A tyrosine in a loop, a few residues before a proline, marks one side of the site on the target, the DUF4268 domain-containing protein from Erysipelotrichales. The rest of the site is largely strands. The binder is a helical minibinder of 79 residues.

Target sequence: MKIDLRDIFPNETTDFTPWLAKNNLIPDIAKTLNIFDNPISLFKTEATIGEYRIDMIYKEKEGEGGLIVENQYENSDSKHLGQVLIYSQLTNISNILWICESVKIEHRRVSDMLKTTSIIPIAIEFHQIDEGYIMNVHAYKKDTPSIISYKLDKDLKVEYRKI

Starting binder sequence: SAEEEFKFEAEVALSSAESVAEEYGLSEEEQKEFRGVLRRYIAQRRPEIAIRIAEKLMAANEKQGGEVNLSDHLAEVQQ

Folding the sequences together gives this model.
Amino acid sequence: MKIDLRDIFPNETTDFTPWLAKNNLIPDIAKTLNIFDNPISLFKTEATIGEYRIDMIYKEKEGEGGLIVENQYENSDSKHLGQVLIYSQLTNISNILWICESVKIEHRRVSDMLKTTSIIPIAIEFHQIDEGYIMNVHAYKKDTPSIISYKLDKDLKVEYRKI
Amino acid sequence: SAEEEFKFEAEVALSSAESVAEEYGLSEEEQKEFRGVLRRYIAQRRPEIAIRIAEKLMAANEKQGGEVNLSDHLAEVQQ
Repeated sequence: MKIDLRDIFPNETTDFTPWLAKNNLIPDIAKTLNIFDNPISLFKTEATIGEYRIDMIYKEKEGEGGLIVENQYENSDSKHLGQVLIYSQLTNISNILWICESVKIEHRRVSDMLKTTSIIPIAIEFHQIDEGYIMNVHAYKKDTPSIISYKLDKDLKVEYRKI
Repeated sequence: SAEEEFKFEAEVALSSAESVAEEYGLSEEEQKEFRGVLRRYIAQRRPEIAIRIAEKLMAANEKQGGEVNLSDHLAEVQQ
């Protein structure tokens, strides 16, 4: 049975984003999507640049690559799409995971047309099962959309993941 | 264990069907048909095929903006 993300993580900034960081989910997603040749690690959360605040920044451990992660408890919209593009220009980081409640097809198509900035829209869905949860990560990478799935126990600890 | 992985992949396939049903706007009859196809692969101990079908249906709908019905896409992705 599908569960509202807010029922598990009442607050994005204090519950969801820290949970992502604690469980190393972003590095595993990035590896599965082949975004970088090397492992990445968390560089900053709530990174401020001028008037802007970026949810998460990851960097390659043995490379020059960076990844911006923007989380929102809303459906995709043009405002947030514009924000992540601004973040990319301010940081010179060209890879973005854009995590939304759902991703409209027009925003997926705009993401696919960009040449210098790589935006991968992601929708995360939780489903309750007898022994915890299944988390499905719907990644809309250009030409190769995929579902990355995790089994979580009742305490939201990852029990199964592909390395 | 191998049995735990099988159960996990089967649950992934079936939960992914809910997402496909929402994206295509499936009727209750269409959802039953679609779940039946996925359950047939699970019964054959091939849940990875059921997951791939869900992924390909997402891709097909994205490219065509929802113009092709589920039955046509389902036949295509099983080939």

All structures and outcomes here come from computation, not experiment. Each round mutates the parent, the best binder so far, and only an improvement is carried forward.

Problem: The starting binder has no reliable pose, so Glu11 in its first helix and Met58 in its third have no defined partners. Might the Glu11Tyr, Met58Arg variant be expected to bind more poorly?

Solution: Yes, poorer binding is expected. The pose remains unsettled, leaving no contacts to explain why.

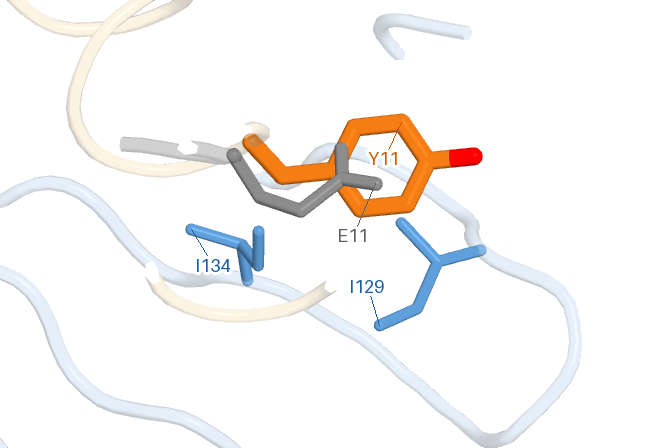
Glu11Tyr near target Ile129 and Ile134, with the old side chain gray, the new one orange and target residues blue. Throughout, dashed lines are the polar contacts of just the one model drawn; the text goes by what most predictions agree on, which may be fewer bonds.

Problem: Where does Met58Phe alone land relative to the same unsettled parent?

Solution: Above it in predicted binding, making it the new parent. Phe58 lies against the target's His138, Tyr140, Pro145, Ser146 and Ile147. A rigid, nonpolar ring probably suits this patch of rings and hydrocarbon, anchoring the pose.

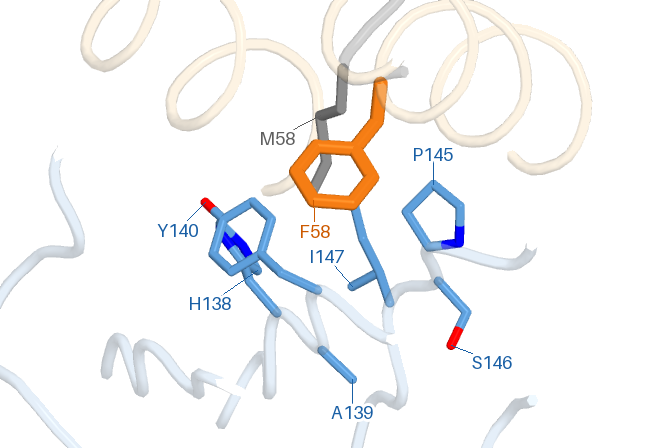
Met58Phe with target His138, Tyr140, Pro145 and Ile147.

Problem: In the binder's first helix, Glu5 has no lasting partner and Glu11 rests on target Ile129 and Ile134. What do Glu5Leu and Glu11Asp do to the interaction?

Solution: They are predicted to tighten it, and both are kept. Asp11 meets the same isoleucines and Leu5 makes no stable contact, so the contacts leave the gain unexplained.

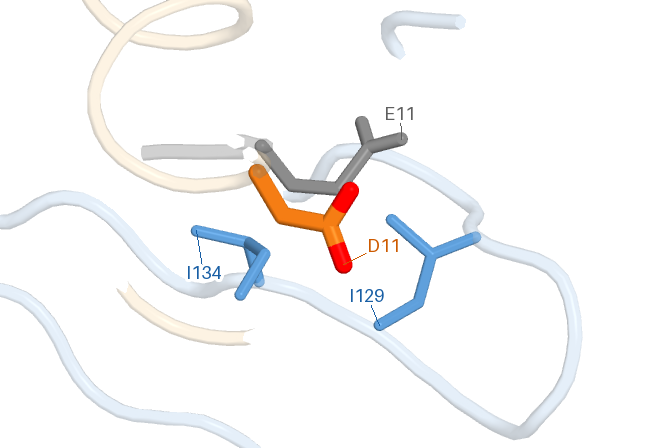
Glu11Asp with target Ile129 and Ile134.

Problem: Binder Ser16 grazes target Asn136 and Ile147, Glu55 forms a salt bridge with target Lys162, and Asp72 in the fourth helix has no partner. Would Ser16Arg, Glu55Ser and Asp72Glu together bind better or worse?

Solution: Far better, by prediction, and all three enter the parent. Arg16 hydrogen-bonds to the target's Ser149 and the backbone of Ile147 and Lys162, and packs against Ile147. Ser55 and Glu72 stay clear, while binder Glu9 takes over the Lys162 bridge and Leu5 reaches target Tyr160. Arginine's length and hydrogen-bond donors plausibly help, though no mutation is isolated.

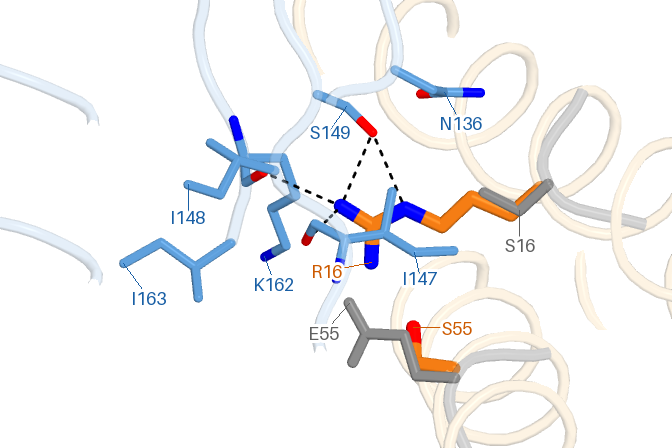
Ser16Arg and Glu55Ser with target Asn136, Ile147, Ser149 and Lys162.

Problem: Binder Ser15 touches target His127 and Ile134 and hydrogen-bonds to Asn136, while Glu67 sits unpartnered in a loop. Might Ser15Val with Glu67Lys be expected to bind more poorly?

Solution: No, binding should be similar. Val15 keeps the packing without the hydrogen bond, suggesting that bond is dispensable here. Lys67 stays off the target.

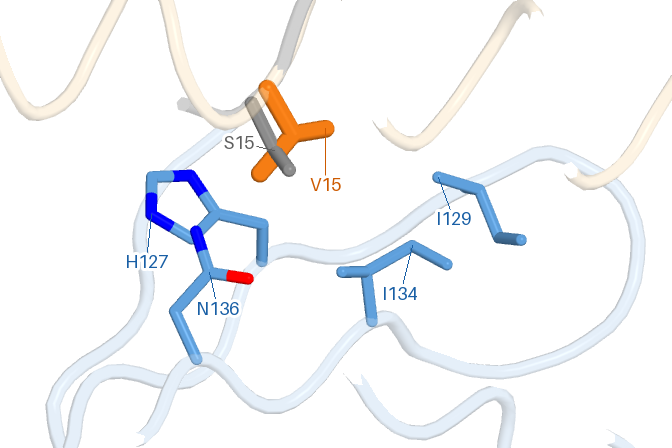
Ser15Val with target His127, Ile134 and Asn136.

Problem: Binder Arg16 grips the target's backbone, and Glu18 hydrogen-bonds to target His127 and the Lys2 backbone. Where does the Arg16Asn, Glu18Trp variant land?

Solution: Below the parent in predicted binding. Asn16 bonds to target Asn136 and Ser149 but misses the backbone. Trp18 lies on target Lys2, Glu125 and His127 without hydrogen bonding. Either loss of polar contacts could be responsible.

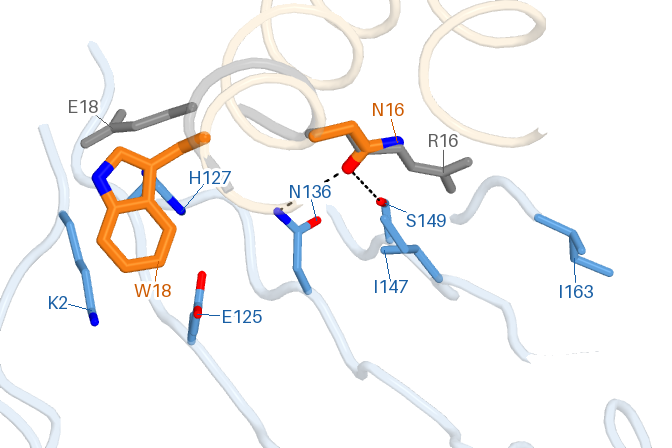
Arg16Asn and Glu18Trp with target Lys2, His127, Asn136 and Ser149.

Problem: Binder Phe8 nestles among target Ile134, Lys151, Tyr160, Arg161 and Lys162, and Ser15 bonds to Asn136. What do Phe8Trp and Ser15Pro do to the interaction?

Solution: They loosen it greatly in the prediction. Trp8 trades target Ile134 for Tyr150, while Pro15 keeps serine's neighbors. The larger ring may fit poorly, or proline, lacking a backbone NH, may distort the first helix.

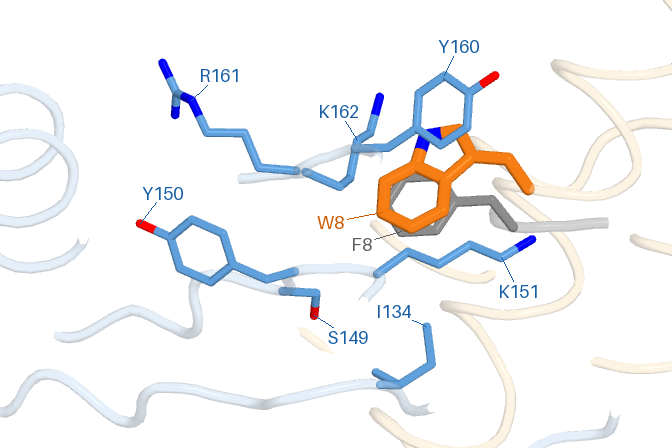
Phe8Trp with target Ile134, Tyr150, Lys151 and Tyr160.

Problem: Arg52, in the binder's third helix, has no lasting target contact. Would Arg52Lys bind better or worse?

Solution: Neither, as predicted binding is about the same. Lysine preserves the charge and also stays away from the target.

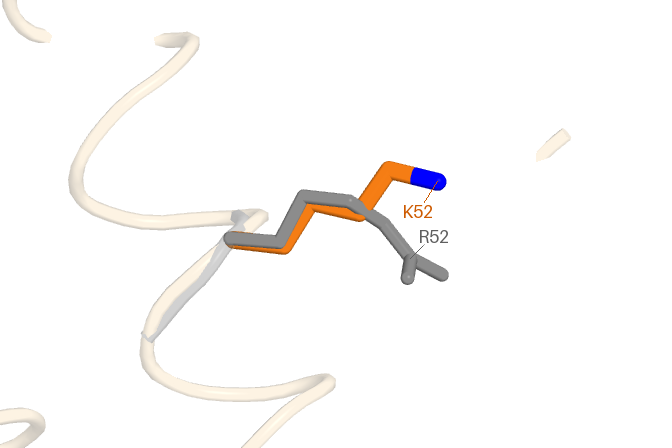
Arg52Lys, with no target residue near enough to draw.

Problem: Binder Lys63, in the third helix, only brushes target Asp143 and Pro145. Might Lys63Ile be expected to bind more poorly?

Solution: No, binding should be similar, and the parent stands. Ile63 settles against Pro145, a natural nonpolar pairing but apparently too minor to matter alone.

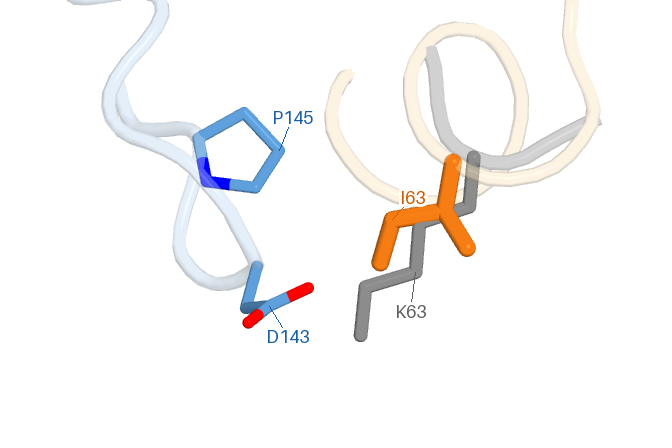
Lys63Ile with target Asp143 and Pro145.

Problem: Binder Glu18 bonds to target Lys2 and His127, and Phe58 covers the patch around target Pro145. Where does the Glu18Leu, Phe58Tyr variant land?

Solution: Below the parent in modelled binding. Leu18 touches His127 but loses the hydrogen bonds. Tyr58 bonds to target His138 and Tyr140, yet no longer packs against Tyr140, Pro145 or Ser146. Its hydroxyl may displace the ring, although position 18 could also explain the decline.

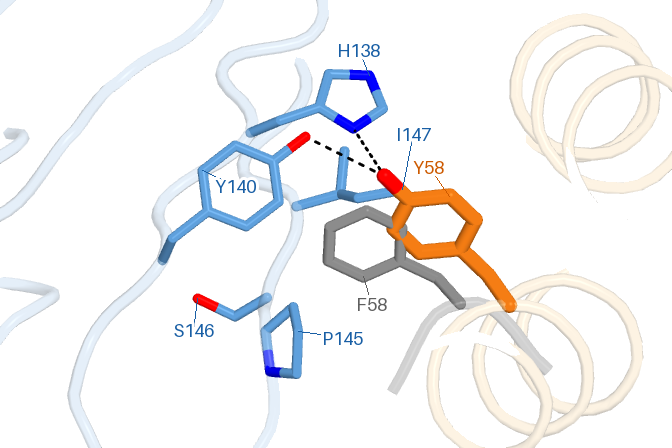
Phe58Tyr with target His138, Tyr140, Pro145 and Ile147.

Problem: Binder Glu62 forms salt bridges with target Arg108 and Arg109 and touches Tyr140 and Pro145, but lies near the like-charged Asp112. Lys63 skims the target's loop. What do Glu62Pro and Lys63Arg do to the interaction?

Solution: Nothing notable, as the modelled interaction holds. Pro62 merely grazes Arg108, but the backbone of Arg63 bonds to Arg109, and binder Glu23 pairs with Arg108. These replacements, with relief of the repulsion, may offset the lost bridges.

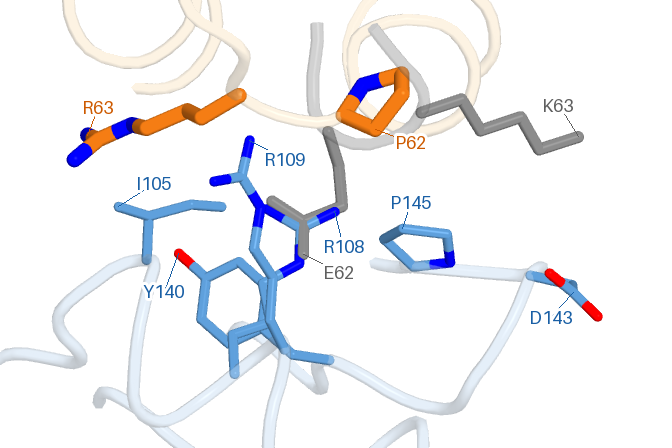
Glu62Pro and Lys63Arg with target Arg108, Arg109, Tyr140 and Pro145.

Problem: Binder Glu22, in the first helix, pairs with target Lys2 while lying near the acidic Glu125, and Lys63 brushes target Asp143 and Pro145. Would Glu22Trp with Lys63Glu bind better or worse?

Solution: Worse, by prediction. Neither new side chain holds a contact. Losing the Lys2 salt bridge is a likely cost, and an acid near Asp143 may add to it.

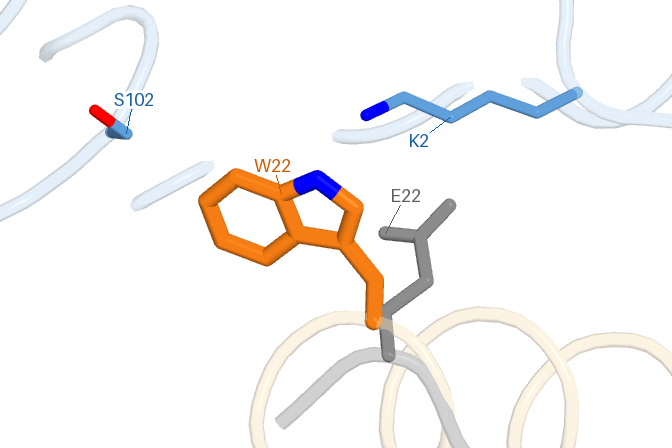
Glu22Trp with target Lys2 and Ser102.

Problem: Binder Arg16 bonds to the target's backbone, and Phe58 rests on the patch around target Tyr140. Might Arg16Gln with Phe58Glu be expected to bind more poorly?

Solution: Yes, far poorer binding is expected. Gln16 keeps target Ile147 and Ser149 but loses the backbone bonds, and Glu58 makes only a hydrogen bond to target His138. Shortening one side chain and charging the other probably undermines both footholds.

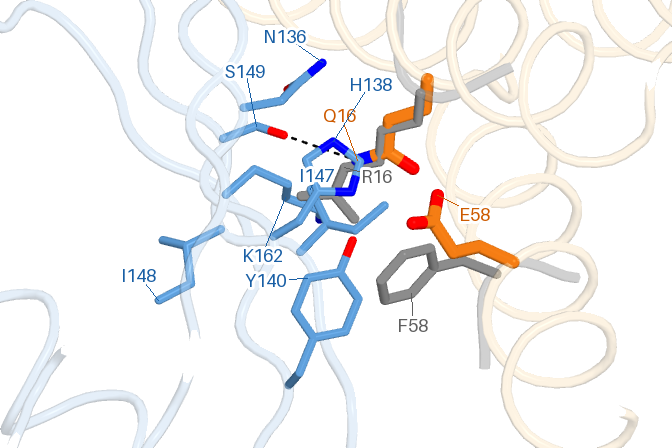
Arg16Gln and Phe58Glu with target His138, Tyr140, Ile147 and Ser149.

Problem: Ala54, in the binder's third helix, has no target partner. Where does Ala54Val land?

Solution: On par in predicted binding. Val54 has no partner either, and the extra bulk seems tolerated.

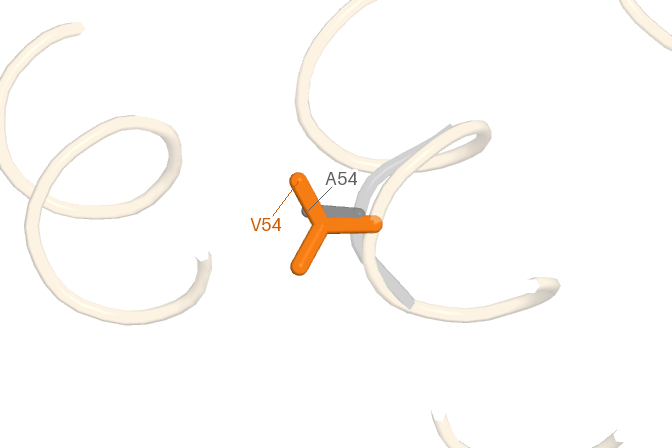
Ala54Val, with no target residue within drawing range.

Problem: Binder Lys63 grazes target Asp143 and Pro145, while His73 in the fourth helix makes no lasting contact. What do Lys63Ile and His73Phe do to the interaction?

Solution: They are predicted to tighten it, giving a new parent. Ile63 again meets Pro145, and binder Glu23 engages target Arg108 and Tyr140. Since Lys63Ile alone was neutral, the gain points to Phe73 or the combination. Phe73 stays off the target, so it may act through the binder's own fold.

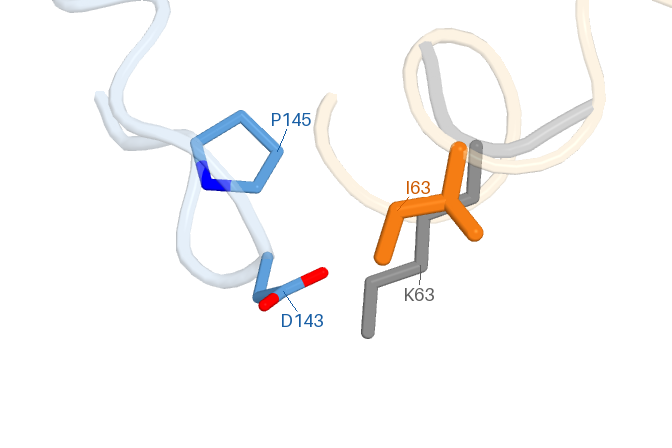
Lys63Ile beside target Asp143 and Pro145.

Problem: Lys7, in the binder's first helix, forms a salt bridge with target Asp130. Would Lys7Arg bind better or worse?

Solution: Neither, according to the prediction. Arg7 keeps the bridge, so either positive side chain seems to serve.

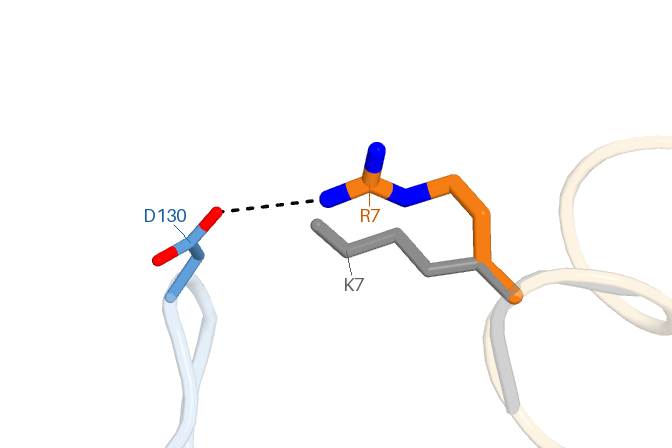
Lys7Arg with target Asp130.

Problem: Binder Glu22 pairs with target Lys2, while Ala59 skims target Pro145 and Ile63 rests on it. Might the Glu22Lys, Ala59Leu, Ile63Val variant be expected to bind more poorly?

Solution: Yes, poorer binding is expected. Leu59 gains the contact with Pro145 that Val63 loses. Lys22 gives up the salt bridge, as tryptophan did, which suggests an acid is preferred there, though neither round isolates it.

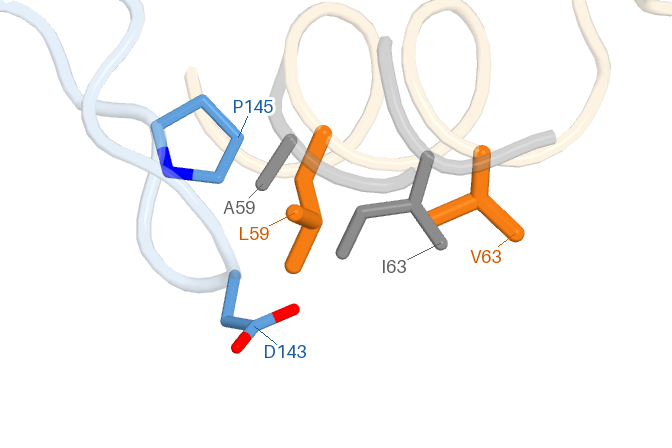
Ala59Leu and Ile63Val with target Asp143 and Pro145.

Problem: Binder Leu5 leans on target Tyr160, and Ser15 touches target His127 and bonds to Asn136. Where does the Leu5Ala, Ser15Asn variant land?

Solution: Below the parent in predicted binding. Ala5 hardly reaches Tyr160, and Asn15 keeps His127 but loses the Asn136 bond. Valine also lost that bond without evident cost, so reduced packing at position 5 or an awkward fit of asparagine seems likelier.

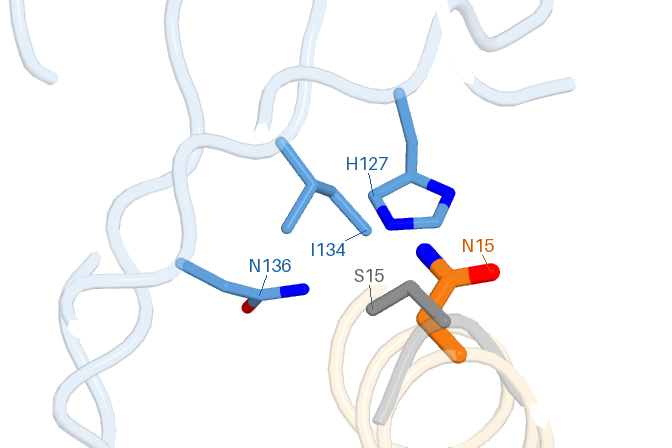
Ser15Asn with target His127, Ile134 and Asn136.

The best design comes from round 15. It carries Glu5Leu, Glu11Asp, Ser16Arg, Glu55Ser, Met58Phe, Lys63Ile, Asp72Glu and His73Phe, and is predicted to bind far better than the start, with a confidently modelled interface.

Final binder sequence: SAEELFKFEADVALSRAESVAEEYGLSEEEQKEFRGVLRRYIAQRRPEIAIRIASKLFAANEIQGGEVNLSEFLAEVQQ

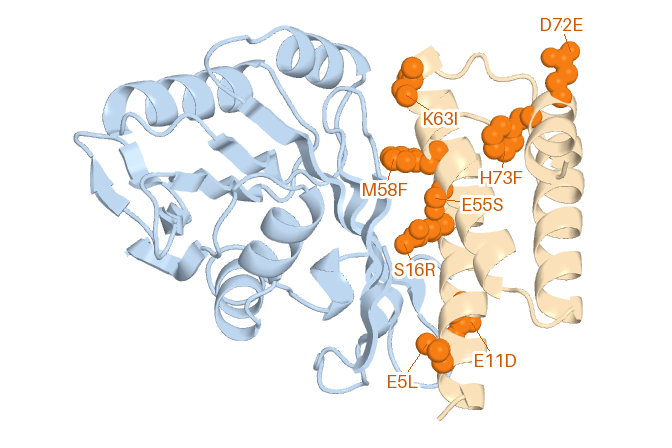
The final complex, with the target pale blue, the binder pale orange and side chains that differ from the start as orange spheres.

The predictions favor a binder whose first helix lies along the target's strands while its third covers the Tyr140 and Pro145 loop. The clearest preference is phenylalanine at binder position 58. The favored design also has a long arginine at 16 reaching the target's backbone, phenylalanine at 8 and leucine at 5 against target Tyr160, and a compact serine or valine at 15. Around these, binder Glu9, Glu22 and Glu23 pair with target Lys162, Lys2 and Arg108, Glu18 bonds to target His127, and a positive residue at 7 meets target Asp130. Isoleucine at 63 is favored when combined with phenylalanine at 73, whereas Glu62 appears replaceable despite its many contacts.

The predictions disfavor polar or charged groups at binder position 58, shorter side chains at 16, loss of the acids at 18 and 22, and tryptophan at 8 combined with proline at 15. These warnings come from combined mutations, so each one's share remains uncertain.